Substitutions in a nanobody designed against RlpA

The target is the endolytic peptidoglycan transglycosylase RlpA, or possibly one domain of it: MLKLFTAIAAIAVASFNPSASSAGTMLASWYGPDFHGRTTANGETYNMYGLTAAHKTLPFGTKLRVCYKSCVDVRINDRGPFIGARELDLSYGAAQAVGLIDPGVASLSVTYLN

The starting nanobody, numbered sequentially along its chain rather than by an antibody scheme, is: QVQLQESGGGLVQAGGSLRVSCAASGRTISKFNTAWFRQAPGKEREFLAAMLFTGKTYYGDSVRGRFTISRDYAKNSVDLQLDGLRPEDTAVYYCAATSRGGGYYSPEEYAYWGQGTQVTVSS

This is the structural model for those sequences.
Amino acid sequence: MLKLFTAIAAIAVASFNPSASSAGTMLASWYGPDFHGRTTANGETYNMYGLTAAHKTLPFGTKLRVCYKSCVDVRINDRGPFIGARELDLSYGAAQAVGLIDPGVASLSVTYLN
Amino acid sequence: QVQLQESGGGLVQAGGSLRVSCAASGRTISKFNTAWFRQAPGKEREFLAAMLFTGKTYYGDSVRGRFTISRDYAKNSVDLQLDGLRPEDTAVYYCAATSRGGGYYSPEEYAYWGQGTQVTVSS
């Protein structure tokens, strides 16, 4: 009876070591309103005000913490960018949240959350 | 799927003004990030001004304070007012549009381009 609660607590503690060692940088930009309401590569409707991102190869549903002037968590639901050395395209809402709009392109700190 | 057409170029004396216009067809221009570039013979394309779909503007250093980007919703156009023109402003002026936010300053960011309008500034 008592051992079930101890195992759950231990699992939660173990998963809290995310090996932020998976943290790195990605050269990122964002994409705008012409795509709003269109179908993303994973079949969802692109909501530009949401907190999503496009990546060339990361599995759909991957969650990233991205940081520039501030941090926000995004979920991969789309493919791209296919321009130069770019690695990540944020939704407009996510780009707004981290302060990426003005620079347009910047290296973001990235931590994998799942 | 958006087509862009520039107009308003011509010959003007130094110190003069022109207004170049970029009319869009097929799509509403205010749903795009837009920019103006210019290219003189033998030179690379130079960034002049950008306007995001939000209306926020950015200017190249060589033209800040002299050129003004604006939108005309009735004409479905993005316009560039060219003031204080100098002979070195002589170039073909290009309008560009994209659905992406990226490097507003870089021509490779833009998917849609007009054919250009010639501006010639005489001394």

All structures and changes in binding described here are predicted by computation, not measured.

Does p.Tyr58Arg tend to improve or spoil binding, compared with the starting design?

Prediction: It tends to spoil it. In the binder's CDR2, Tyr58 hydrogen bonds to target Asp102, whereas arginine only grazes that residue despite its complementary charge. Binder Lys56 and Arg100 pick up packing against target Asp102 and Phe35, respectively, but binder Phe53 leaves target Met48 and binder Ser99 loses its hydrogen bond to target Asp34. The rigid tyrosine may simply position its donor better than a flexible arginine can. The starting design remains the incumbent, the best so far.

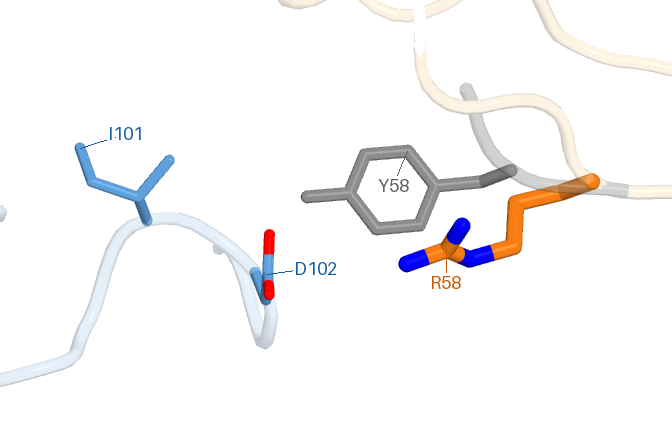
The p.Tyr58Arg substitution beside target Ile101 and Asp102, with the old side chain in gray, the new one in orange and target residues in blue. Dashes in these pictures mark polar contacts in a single prediction; the description keeps to bonds found in a majority of the models.

Quick check on p.Tyr104Leu: gain, loss, or wash?

Prediction: Loss. Binder Tyr104, in CDR3, lightly brushes target Asp102 and Pro103, and leucine keeps only the faint contact with Asp102. The hydrogen bond from binder Ser99 to target Asp34 also disappears. So little direct contact hardly explains the loss; perhaps the ring helps support the binder's loop. Tyr104 stays.

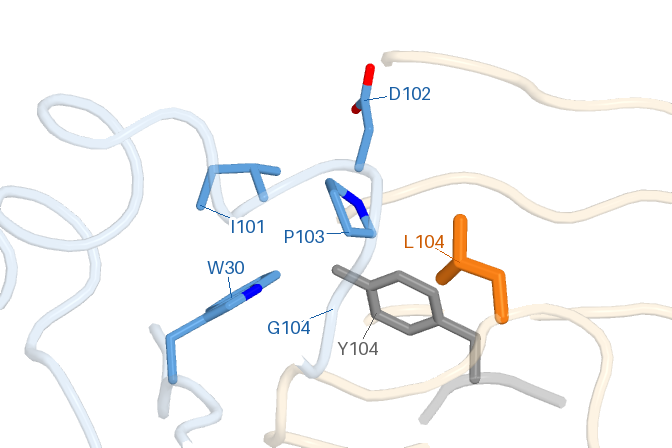
The p.Tyr104Leu substitution with target Trp30 and Ile101 through Gly104.

What would you expect if p.Asn33Tyr were applied to the incumbent?

Prediction: Expect weaker binding, likely. Asn33, in the binder's CDR1, scarcely reaches target Trp30. Tyrosine packs against it, and binder Arg100 gains contact with target Phe35. The added contacts do not account for the decline, though a large ring here might crowd the neighbouring binder loops. The substitution is dropped.

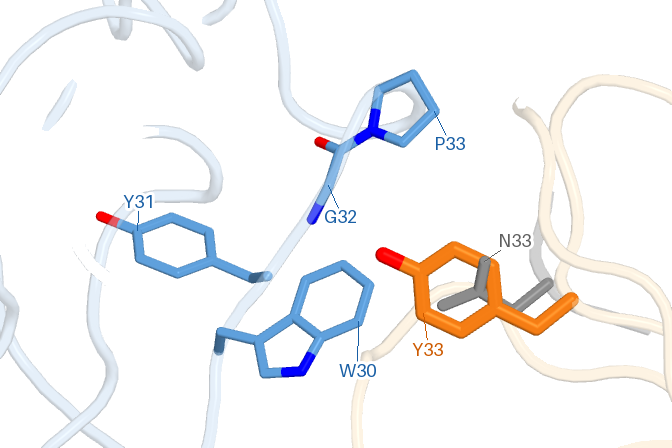
The p.Asn33Tyr substitution with target Trp30, Tyr31, Gly32 and Pro33.

Could p.Gly103Tyr weaken the interaction with the target?

Prediction: Unlikely; it should strengthen it. Binder Gly103, in CDR3, only skims target Arg86 and Val105, while tyrosine rests against Val105. Covering this hydrophobic loop residue with a ring plausibly supplies the gain. Binder Lys56 also settles against target Asp102. The hydrogen bond between binder Ser99 and target Asp34 goes again, so losing it need not sink a design. This design becomes the incumbent.

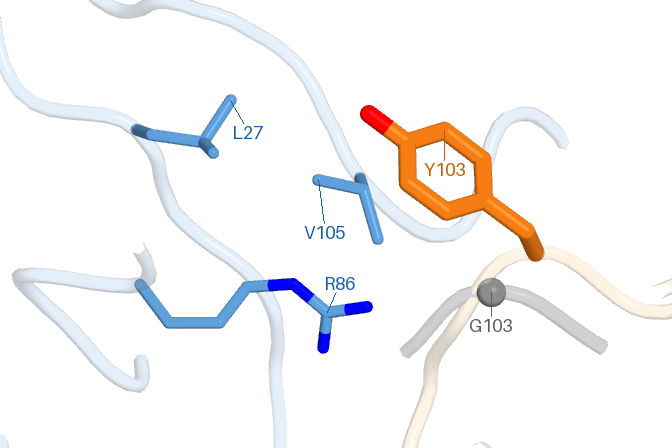
The p.Gly103Tyr substitution with target Leu27, Arg86 and Val105.

Is the p.Phe53Leu + p.Gly101Tyr variant worth pursuing for binding?

Prediction: No, it should bind far worse. In the incumbent, Phe53 of CDR2 lies against target Trp30, Pro33 and Tyr92, and Gly101 of CDR3 forms a backbone-to-backbone hydrogen bond with target Trp30. The variant cannot be placed reliably on the target, so its contacts are unknown. Shrinking the aromatic side chain or adding bulk beside the backbone bond could each be responsible. Neither substitution is kept.

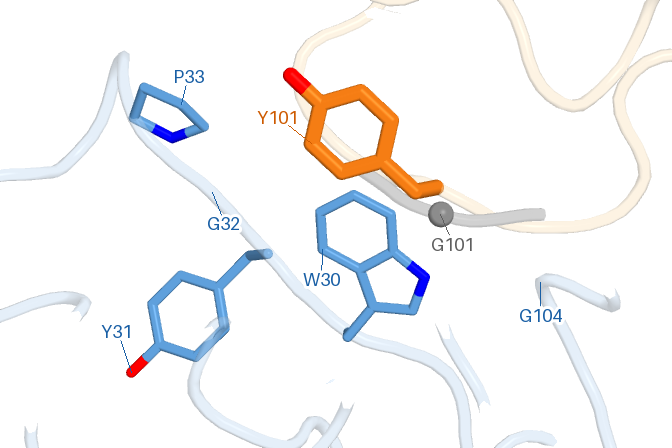
The p.Gly101Tyr substitution with target Trp30, Tyr31, Gly32, Pro33 and Gly104.

Would p.Asn33Ser tend to help or harm binding to the target?

Prediction: It seems to do neither. The binder's asparagine has only a glancing contact with target Trp30, and serine makes no consistent contact at all. Taken with the tyrosine result, this suggests that position 33 contributes little directly and tolerates a small side chain better than a bulky one. The incumbent keeps Asn33.

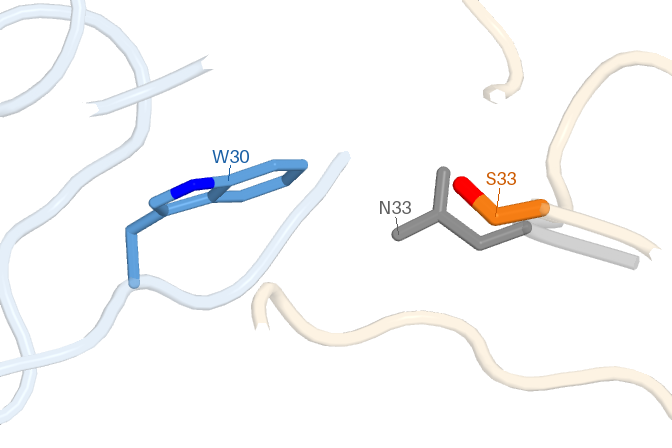
The p.Asn33Ser substitution near target Trp30.

How about p.Phe32Leu: gain, loss, or wash?

Prediction: Wash. Phe32, in the binder's CDR1, leans on Asp34 in a target helix, and leucine does the same. With these neighbours, a smaller hydrophobic side chain appears able to stand in for the ring. It offers no advantage, so Phe32 is retained.

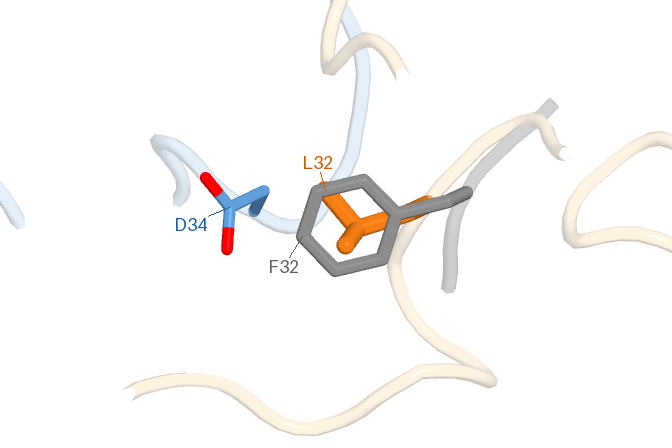
The p.Phe32Leu substitution beside target Asp34.

What should happen if the binder is given p.Gly102Pro?

Prediction: Expect binding to weaken. Glycine and proline at this CDR3 position both sit at the fringe of target Arg86, Pro103, Gly104 and Val105, and binder Lys31 even gains packing on target Pro33. The contacts leave the loss unexplained. Proline restricts the backbone and removes its amide hydrogen, so the loop may need a shape that glycine adopts more easily. Gly102 stays.

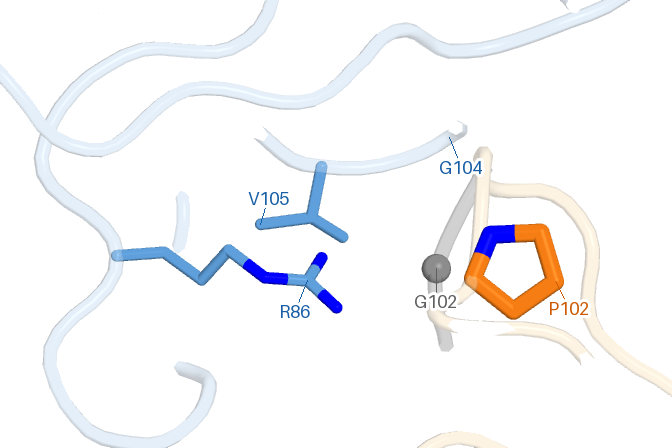
The p.Gly102Pro substitution with target Arg86, Gly104 and Val105.

Could p.Arg100His + p.Gly101Tyr weaken the interaction?

Prediction: Yes, it likely weakens it greatly. Binder Arg100, in CDR3, lies against target Phe35 and forms a salt bridge with target Asp89; histidine manages only a hydrogen bond to Asp89. Binder Tyr101 preserves the backbone bond to target Trp30 and adds packing there, while binder Lys56 slips off target Asp102. The blame cannot be divided, although both designs carrying Tyr101 fare very poorly, which hints that bulk is unwelcome there. The incumbent holds.

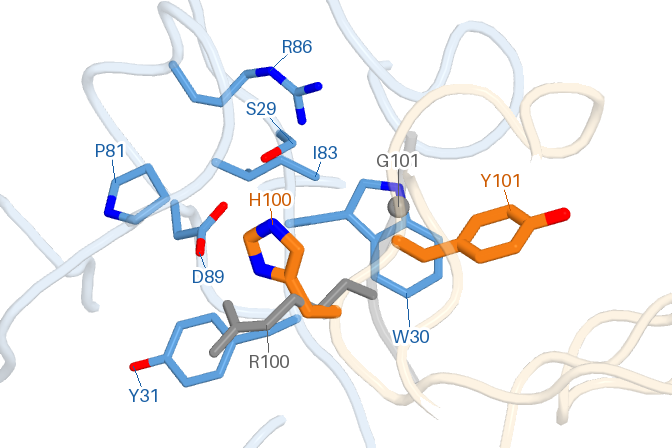
The p.Arg100His + p.Gly101Tyr substitutions with target Ser29, Trp30, Tyr31, Pro81, Ile83, Arg86 and Asp89.

Is p.Lys31Leu + p.Glu109Asp worth pursuing for binding?

Prediction: Yes, it should bind better. In CDR1, Lys31 makes only slight contact with target Pro33 and Asp34, whereas leucine packs against both. In CDR3, the shorter Asp109 preserves the salt bridge that glutamate makes with target Arg86, and the backbone of binder Gly101 gains a hydrogen bond to that arginine. Better hydrophobic cover of the proline and a better placed charge are both plausible causes, and neither substitution is tried alone. Both join Tyr103 in the new incumbent.

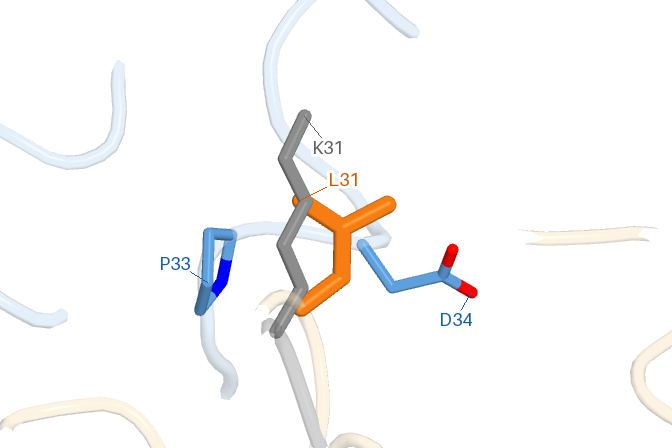
The p.Lys31Leu substitution with target Pro33 and Asp34.

On this incumbent, does p.Phe32Leu tend to improve or spoil binding?

Prediction: It tends to spoil it badly. Binder Phe32 packs against target Asp34, but this time leucine finds no lasting contact. Neighbouring binder Leu31 also comes off Asp34, and binder Lys56 loses a salt bridge with target Asp102. The same substitution was neutral before Leu31 and Asp109 arrived, so its effect depends on context; the ring may now help hold Leu31 in place. Phe32 stays.

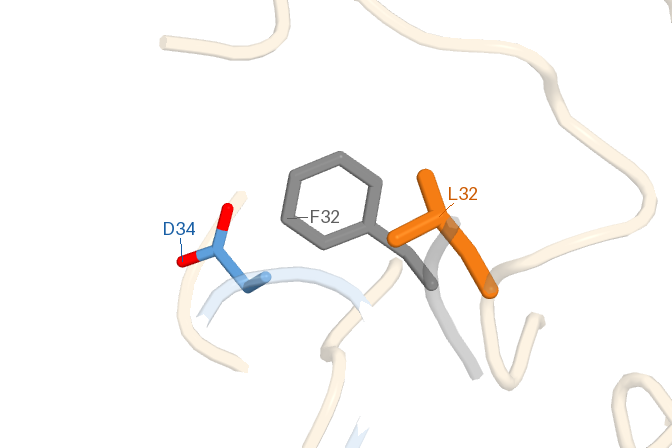
The p.Phe32Leu substitution and target Asp34.

Quick check on p.Phe32Leu + p.Arg100Glu: gain, loss, or wash?

Prediction: A large loss. Binder Leu32 keeps the contact with target Asp34 here, though binder Leu31 again loses it. Binder Arg100 packs on target Phe35 and Ile83 and pairs with Asp89. Glutamate keeps Phe35 and forms a salt bridge with target Arg86, but gives up Ile83 and puts a negative charge near Asp89. Binder Tyr58 gains a hydrogen bond to the backbone of target Asp102. Charge repulsion may hurt, but p.Phe32Leu alone is already very costly, so the glutamate's share is unclear. Both are discarded.

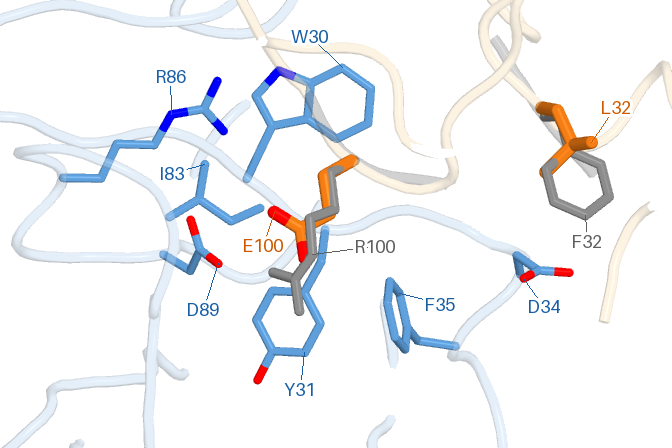
The p.Phe32Leu + p.Arg100Glu substitutions with target Trp30, Tyr31, Asp34, Phe35, Ile83, Arg86 and Asp89.

What would you expect from applying p.Gly102Leu to the incumbent?

Prediction: Expect much weaker binding. Like the binder's glycine, leucine merely brushes target Arg86, Pro103, Gly104 and Val105, so the contacts offer no explanation. With proline also unfavorable, the likely reading is that this part of CDR3 needs glycine's small size or backbone freedom. Gly102 is kept.

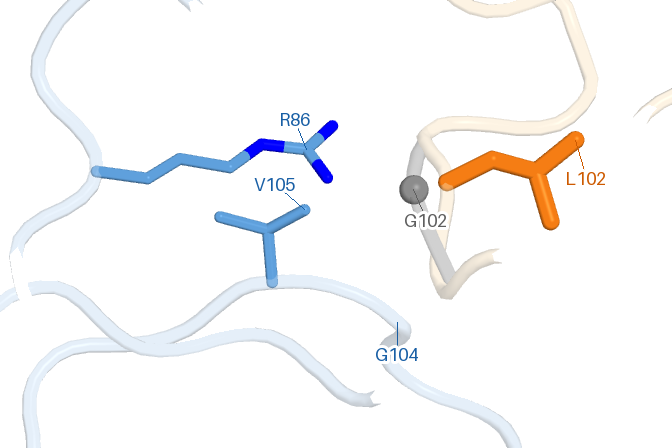
The p.Gly102Leu substitution with target Arg86, Gly104 and Val105.

Might p.Arg27Tyr + p.Arg100Trp weaken the hold on the target?

Prediction: Yes, probably by a wide margin. Arg27, in the binder's CDR1, forms a salt bridge with target Asp34 despite the like charge of target Arg38 nearby; tyrosine has no stable contact. Binder Trp100 packs against target Tyr31 and Phe35, giving up the arginine's links to Ile83 and Asp89. CDR2 rearranges too: binder Leu52 and Thr54 engage target Asp102, while binder Phe53 trades target Pro33 and Met48 for Ile101. Binder Leu31 leaves target Asp34. The lost Arg27 salt bridge or an oversized tryptophan could each unsettle the fit. Neither substitution goes forward.

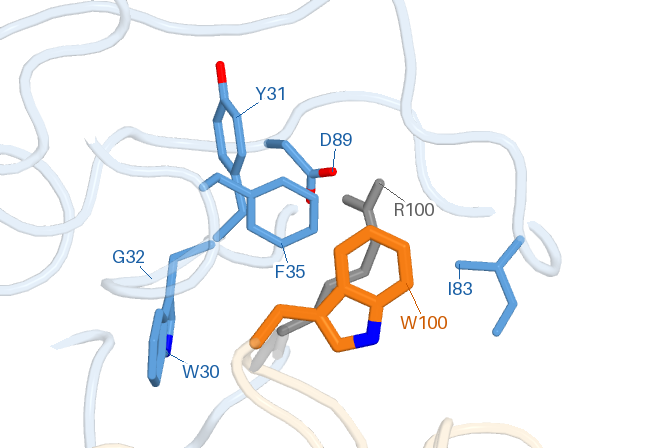
The p.Arg100Trp substitution with target Trp30, Tyr31, Gly32, Phe35, Ile83 and Asp89.

Does the p.Phe32Tyr + p.Gly101His variant merit pursuing for binding?

Prediction: No, it should bind much worse. In the incumbent, Phe32 rests on target Asp34, and the Gly101 backbone hydrogen bonds to target Trp30 and Arg86. The variant yields no trustworthy bound arrangement to compare. Every design that replaces Gly101 does very badly, suggesting a tight space, but each carries a second substitution, and the added hydroxyl at position 32 may matter here. The incumbent is unchanged.

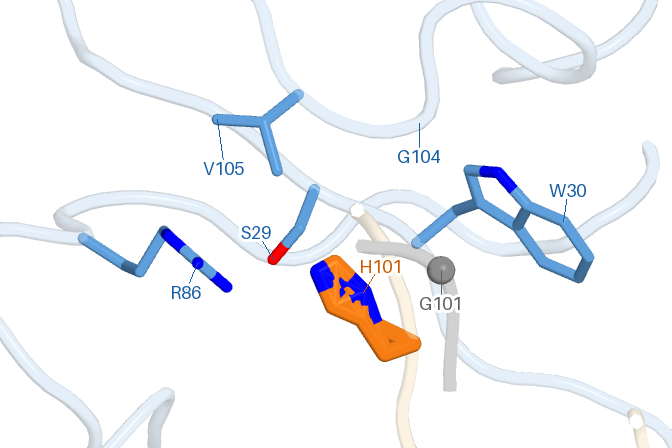
The p.Gly101His substitution with target Ser29, Trp30, Arg86, Gly104 and Val105.

Would p.Arg100Tyr tend to improve or spoil binding to the target?

Prediction: It tends to improve it. Binder Tyr100 gives up the arginine's salt bridge with target Asp89 and its contact with Ile83, and packs against target Tyr31 and Phe35. The Gly101 backbone of the binder loses its bond to target Arg86, but that of binder Gly102 gains hydrogen bonds to target Ser29 and the backbone of target Gly104. Aromatic packing and a reseated loop appear to outweigh the lost charge pair. Tryptophan reaches the same rings, but its poor result comes alongside p.Arg27Tyr and cannot be compared directly. This design becomes the incumbent.

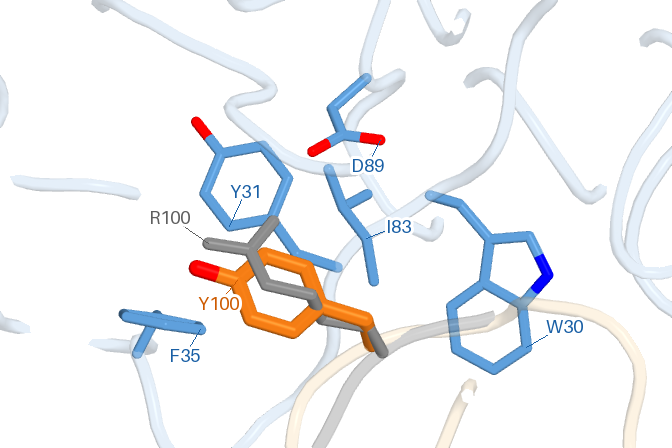
The p.Arg100Tyr substitution with target Trp30, Tyr31, Phe35, Ile83 and Asp89.

The best design overall carries p.Lys31Leu + p.Arg100Tyr + p.Gly103Tyr + p.Glu109Asp and is predicted to bind far better than the start, with a confidently modelled interface: QVQLQESGGGLVQAGGSLRVSCAASGRTISLFNTAWFRQAPGKEREFLAAMLFTGKTYYGDSVRGRFTISRDYAKNSVDLQLDGLRPEDTAVYYCAATSYGGYYYSPEDYAYWGQGTQVTVSS

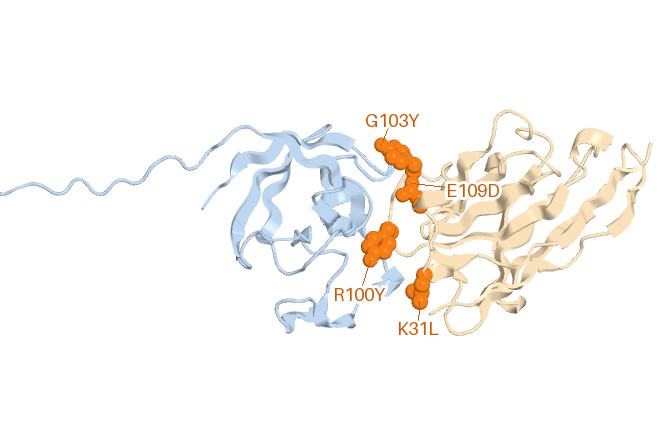
The whole final complex, with the target in pale blue, the binder in pale orange and side chains that differ from the start as orange spheres.

What does this target want from a binder?

The predictions favor a CDR3 with two glycines flanked by aromatic rings. Binder Tyr100 covers target Tyr31 and Phe35, and binder Tyr103 covers target Val105. Between them, Gly101 and Gly102 use their backbones to hydrogen bond with target Trp30, Ser29 and Gly104. Binder Ser99 bonds to target Gly32 and Asp34, and an acidic residue at binder position 109 meets target Arg86.

In CDR1, they favor hydrophobic Leu31 and Phe32 over the target's Pro33 and Asp34 patch, with Arg27 supplying a positive partner for Asp34. In CDR2, aromatic Phe53 spans target Trp30, Pro33, Met48 and Tyr92, while Lys56 and the Tyr58 hydroxyl engage target Asp102. Binder positions 27 and 53 are changed only in pairs, and 56 and 99 not at all, so their roles rest mainly on the modelled contacts.

The predictions argue against replacing binder Gly102 and, less certainly, Gly101. They also disfavor a bulky residue at 33, arginine at 58, leucine at 104, and leucine at 32 once Leu31 and Asp109 are present. An acid at binder position 100, close to target Asp89, is suspect, although a salt bridge to Asp89 appears dispensable when tyrosine fills that position.